# A minibinder at the surface of an ABC transporter ATPase

A tryptophan flanked by both oily and polar side chains marks this site on the target, an ABC transporter ATPase from Ornithobacterium rhinotracheale. A 63-residue minibinder meets it with two helices and adjoining loops. All structures and binding changes described here are computed predictions, not measurements.

Target sequence: MISEYFTTFPPEARLWIFMGERSFSPEEEKFIDEKLNNFLPEWNAHGKEMKAEFKILYHQFIVLVADESFTVASGCSIDSLTRVFKSLEQDLNLKLTNRMLIPFKADDKIETLTLKAFSQAVKNKEISSETIVFDNSVANLQDFRQKWELPLAQSWAKKFL

Starting binder: QPPRTQPDDYSEEELQQLYMEQSEVVFREHPELRQPNFPNADQALFWKSVGAIRDVIRRRAQQ

Each variant makes one replacement in the best binder so far, called the incumbent, and is compared with it.

## The face of helix 2

Problem: Binder Trp47 rests against target Pro103, Asp135, Ser137 and Trp156. What happens to binding with Trp47His?

Solution: Predicted binding increases, and this variant becomes the incumbent. His47 keeps the contacts with target Asp135 and Trp156 and gives up the others. A smaller, more polar ring probably suits this partly polar patch better.

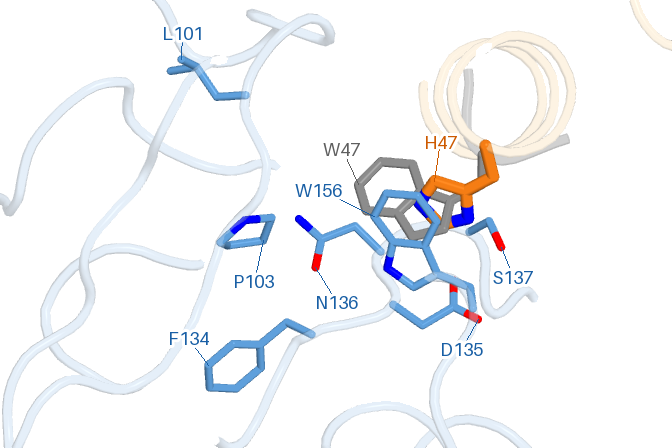
Trp47His is shown with the old side chain gray, the new one orange and target residues blue, including Pro103, Asp135, Ser137 and Trp156. Throughout, dashed lines are the polar contacts of just the one model drawn; some don't hold up in repeat predictions, and the text doesn't count them.

Problem: Binder Arg54 leans on target Lys159 and hydrogen-bonds to its backbone. Is Arg54Ile bad news for binding?

Solution: No, the prediction is good news, and Ile54 joins His47 in the incumbent. The hydrogen bond goes, but isoleucine lies against both Lys159 and Phe160 of the target. It may help by covering nonpolar surface while removing a positive charge beside the lysine.

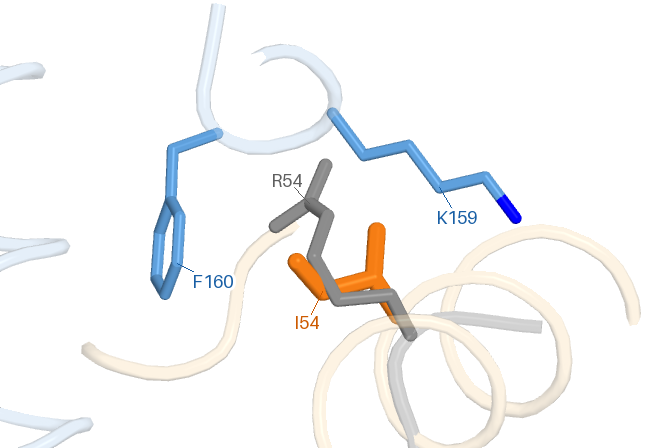
Arg54Ile appears beside target Lys159 and Phe160.

Problem: Binder Asp42 sits against target Arg99 and forms a salt bridge with it. Is binding diminished in the Asp42Gln variant?

Solution: No, modelled binding is about the same, so the incumbent stays. Gln42 touches the arginine without the salt bridge, and binder Asn37 gains contact with target Thr82. The charge pair appears dispensable.

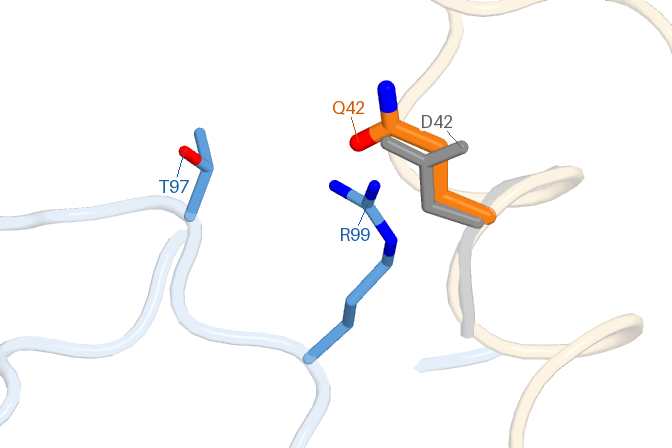
Asp42Gln is drawn with target Thr97 and Arg99.

## The N-terminal loop

Problem: Binder Asp8 makes backbone hydrogen bonds to target Lys116 and Ser119. It also bonds to Ser119 through its side chain, touches Ser119 and Gln120, and forms a salt bridge with Lys123. How does Asp8Ser compare with the incumbent?

Solution: Its predicted affinity is a close match, and it is not kept. Ser8 preserves everything but the salt bridge, suggesting that a small polar residue suffices. Elsewhere, binder Gln6 meets target Lys123, and binder Asn40 leaves target Trp16.

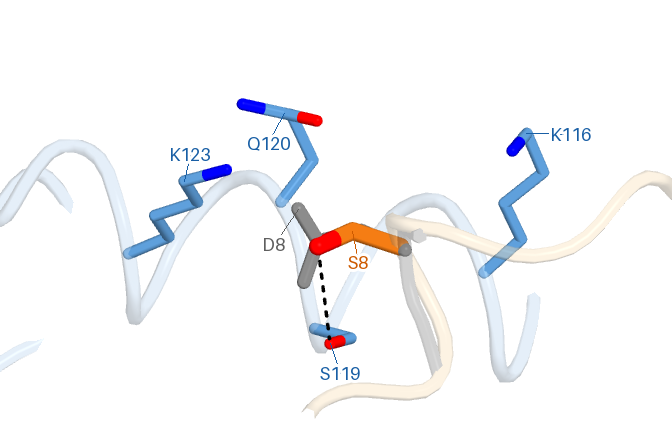
Asp8Ser is shown among target Lys116, Ser119, Gln120 and Lys123.

Problem: Binder Gln6 only grazes target Ser119 and Lys123. What does Gln6Ala do to binding?

Solution: Computed binding stays put, as does the incumbent. Ala6 still brushes target Ser119, while contacts shift around binder Asp8, Asn37, Pro39 and Asn40. The glutamine probably contributes little.

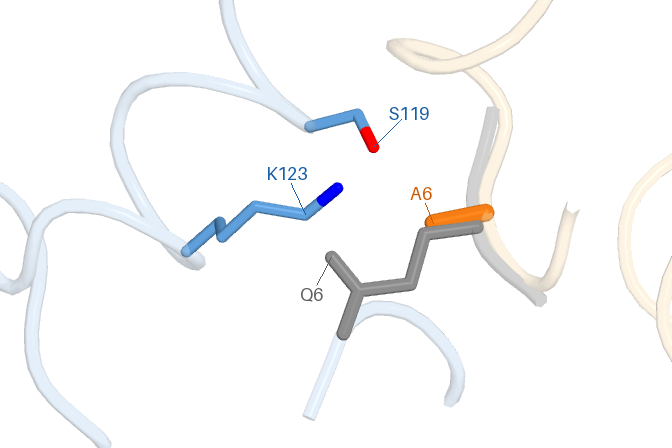
Gln6Ala appears near target Ser119 and Lys123.

## The central patch and its flanks

Problem: Binder Phe46, in helix 2, lies across target Arg99, Met100, Leu101 and Ile102. Would Phe46Leu be bad news?

Solution: The prediction is neither good nor bad, and Phe46 stays. Of those partners, leucine retains only Met100. Binder Asn37 gains a backbone hydrogen bond to target Arg14, and contacts shift at binder Pro39 and Asn40. A hydrophobic side chain reaching the methionine may be enough.

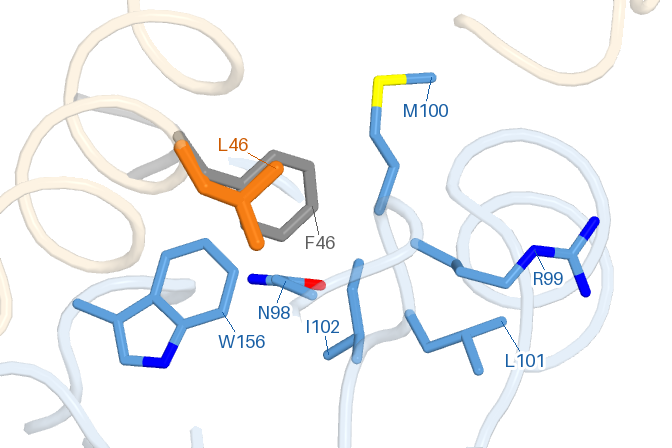
Phe46Leu is drawn with target Arg99, Met100, Leu101 and Ile102.

Problem: Binder Glu12, in helix 1, rests on target Lys116. Does Glu12Asp diminish binding?

Solution: No, expected binding is essentially unchanged, and the incumbent remains. The shorter Asp12 hardly reaches the lysine, and binder Asp8 loses its backbone bond to it. Binder His47 gains a hydrogen bond to target Asp135, so small changes may cancel.

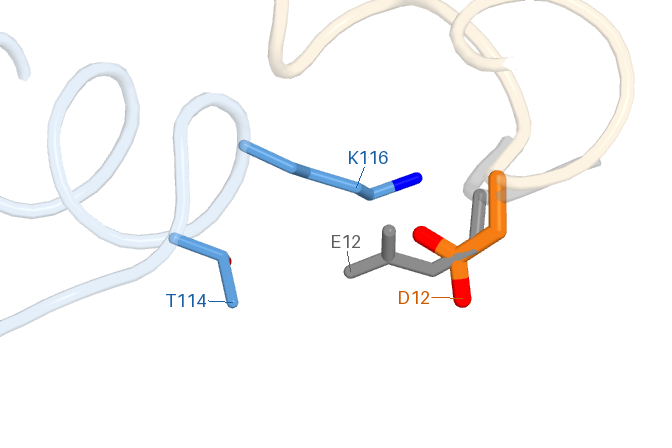
Glu12Asp is shown beside target Thr114 and Lys116.

Problem: Binder Arg58, late in helix 2, hydrogen-bonds to the backbone of target Lys159 and Leu161. How does Arg58Gln compare in affinity?

Solution: It is predicted to match the incumbent closely and is set aside. Gln58 has no lasting target contact, while binder Phe46 picks up target Trp156. The arginine's bonds may be worth little because water can take their place.

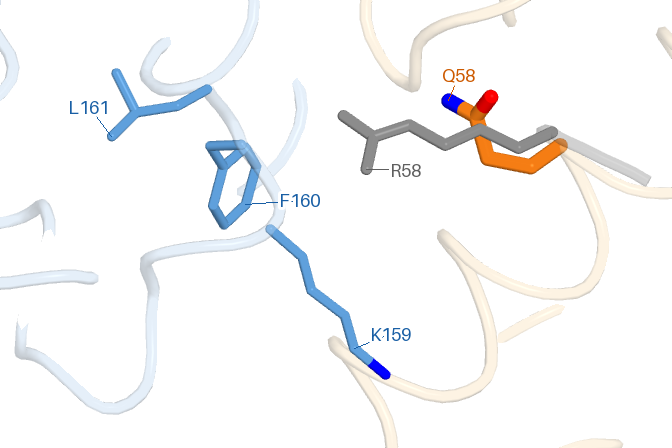
Arg58Gln appears with target Lys159, Phe160 and Leu161.

Problem: Back in the loop, binder Asp8 engages target Lys116, Ser119, Gln120 and Lys123. What happens when Asp8Gly removes its side chain?

Solution: Predicted binding holds steady, and Asp8 is retained. Gly8 makes backbone hydrogen bonds to target Lys116, Ser119 and Gln120, and binder Gln6 again meets target Lys123. Together with the serine variant, this suggests that the backbone matters more here than the side chain.

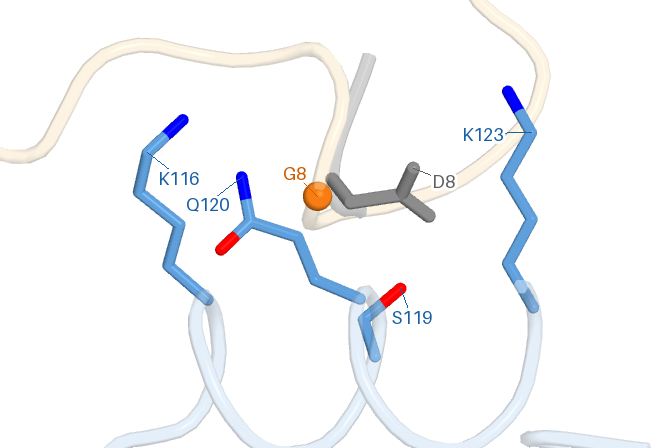
Asp8Gly is drawn among target Lys116, Ser119, Gln120 and Lys123.

Problem: Phe46Tyr adds a hydroxyl to the binder ring that spans target Arg99 through Ile102. Is that bad news?

Solution: No, it is modelled as neutral, and the incumbent stands. Tyr46 touches target Met100 and hydrogen-bonds to its backbone but loses the rest of that stretch. Phenylalanine, leucine and tyrosine all reach the methionine, which may explain their similar showing.

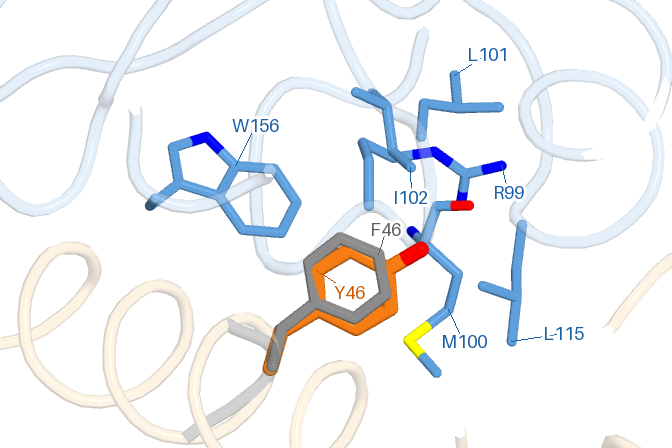
Phe46Tyr is shown near target Arg99, Met100, Leu101, Ile102 and Trp156.

## Around the rim

Problem: Binder Pro7, in the N-terminal loop, nestles against target Leu115 and Ser119. Is binding diminished in the Pro7His variant?

Solution: Yes, predicted binding is diminished, so Pro7 stays. His7 keeps target Leu115 and trades Ser119 for Phe160. Binder Phe46 gains target Leu115 and Trp156, while binder Asn40 loses target Trp16. The contacts alone do not explain the drop, but proline's rigid ring may hold the loop in shape for its backbone bonds.

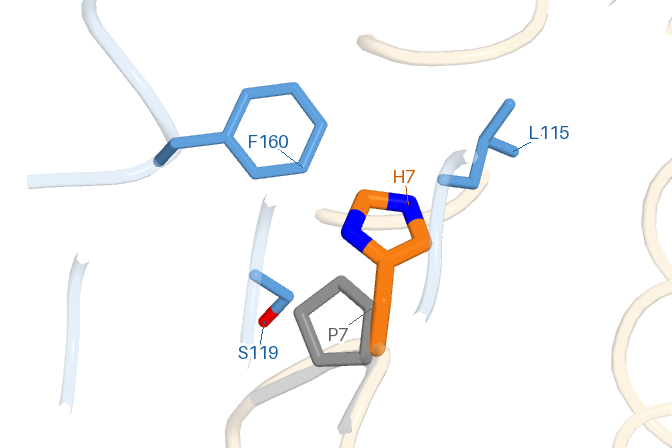
Pro7His appears with target Leu115, Ser119 and Phe160.

Problem: Binder Asp55, in helix 2, forms a salt bridge with target Lys159. How does Asp55Ser measure up to the incumbent?

Solution: The two are close in computed affinity, and Asp55 remains. Ser55 hydrogen-bonds to the same lysine, so a neutral polar partner seems to serve about as well as a charged one.

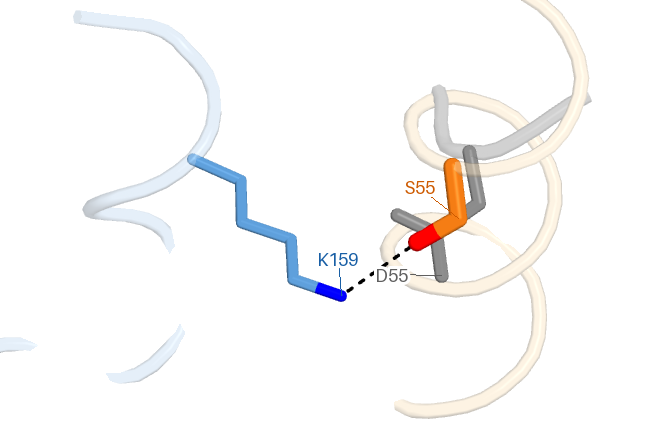
Asp55Ser is drawn beside target Lys159.

Problem: Binder Asn37, in the loop between the helices, leans on target Arg14. What becomes of binding with Asn37Ser?

Solution: It is predicted to stay level, and the replacement is not adopted. Ser37 only skims the arginine, suggesting that the original contact adds little.

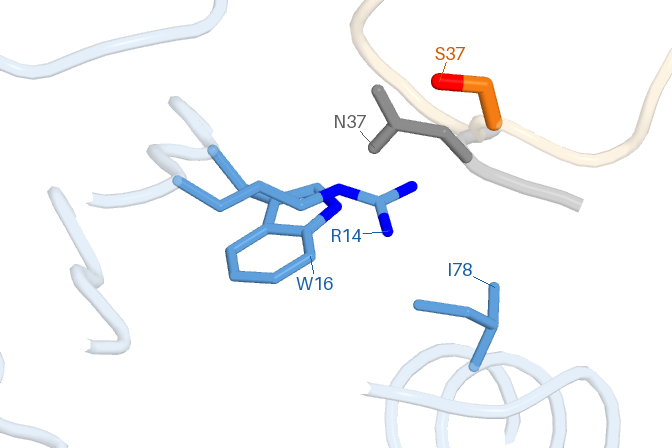
Asn37Ser is shown with target Arg14, Trp16 and Ile78.

Problem: Glu12Ala removes the acidic binder side chain lying against target Lys116. Is this bad news for binding?

Solution: The computed effect is neither good nor bad, so Glu12 stays. Ala12 scarcely meets the lysine, and binder Asn40 loses target Trp16. With aspartate also tolerated, neither length nor charge appears important here.

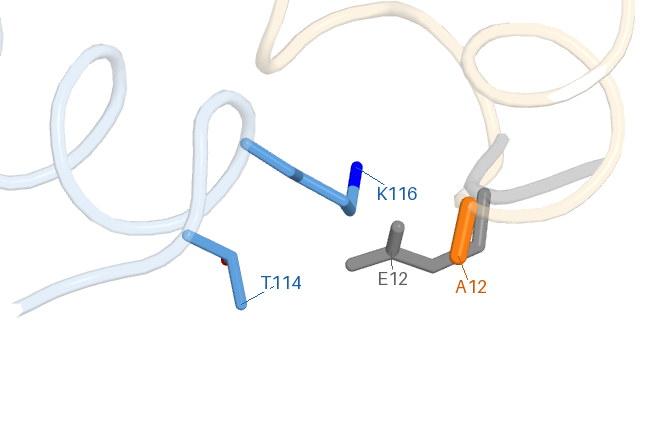
Glu12Ala appears near target Thr114 and Lys116.

Problem: Binder Leu15, in helix 1, also rests against target Lys116. Does Leu15Tyr diminish binding?

Solution: Yes, binding is predicted to weaken, and Leu15 is kept. Tyr15 touches target Leu115 as well as Lys116, so lost contact is no explanation. The larger ring may fit awkwardly, or its hydroxyl may lose water without finding a partner.

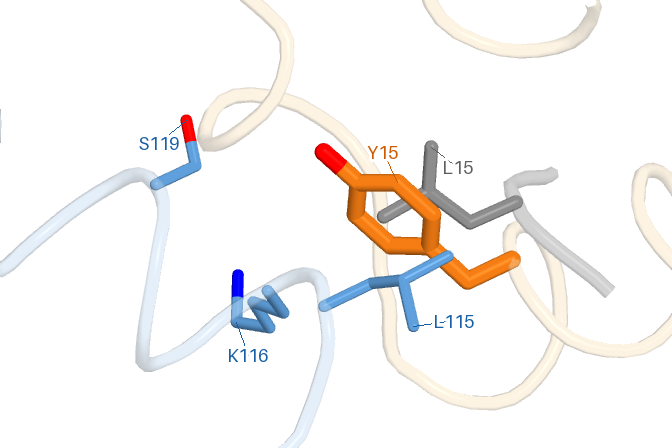
Leu15Tyr is drawn with target Leu115, Lys116 and Ser119.

Problem: Binder Gly51, in helix 2, has only glancing contact with target Lys159. How does Gly51Glu compare with the incumbent?

Solution: Its expected affinity is much the same, and it is not carried forward. Glu51 merely brushes target Trp156 and Lys159. It forms no salt bridge, which may be why the added charge brings no benefit.

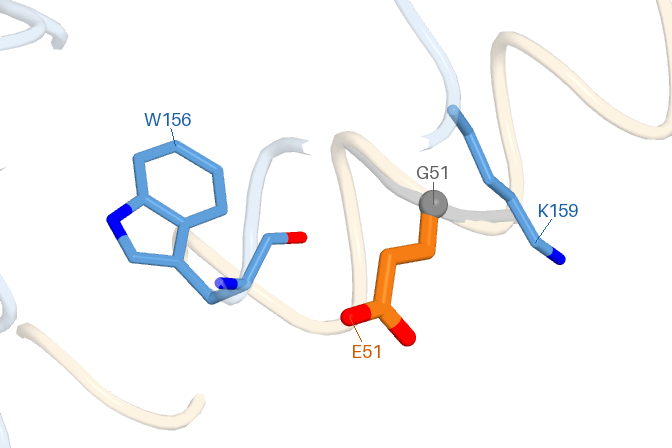
Gly51Glu is shown beside target Trp156 and Lys159.

## The whole interface

The best design carries Trp47His and Arg54Ile, and its predicted binding is far better than that of the starting binder.

Final binder: QPPRTQPDDYSEEELQQLYMEQSEVVFREHPELRQPNFPNADQALFHKSVGAIIDVIRRRAQQ

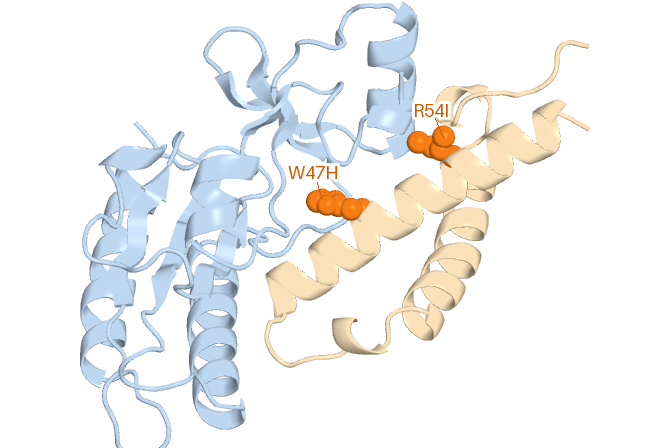
The final complex shows the target in pale blue and the binder in pale orange, with the Trp47His and Arg54Ile side chains as orange spheres.

Along binder helix 2, the predictions favor histidine over tryptophan at position 47, beside target Asp135 and Trp156, and hydrophobic isoleucine over arginine at 54, against target Lys159 and Phe160. Position 46 accepts phenylalanine, leucine or tyrosine against target Met100. Binder Val50 covers target Leu115, Trp156 and Phe160, and binder Asn40 bonds to the backbone of target Leu15 and Val138, although no variant tests either position.

Beside the target helix bearing Leu115 and Lys116, the predictions favor a rigid proline at binder position 7, an aliphatic leucine at 15, and a loop backbone placed to hydrogen-bond at 8. The side chains at binder positions 6, 8, 12, 37, 42, 51, 55 and 58 tolerate the replacements tried, one at a time, and none of the salt bridges tested appears essential alone. The choices to avoid are tryptophan at 47, arginine at 54, histidine at 7 and tyrosine at 15, even where the larger side chain touches more of the target.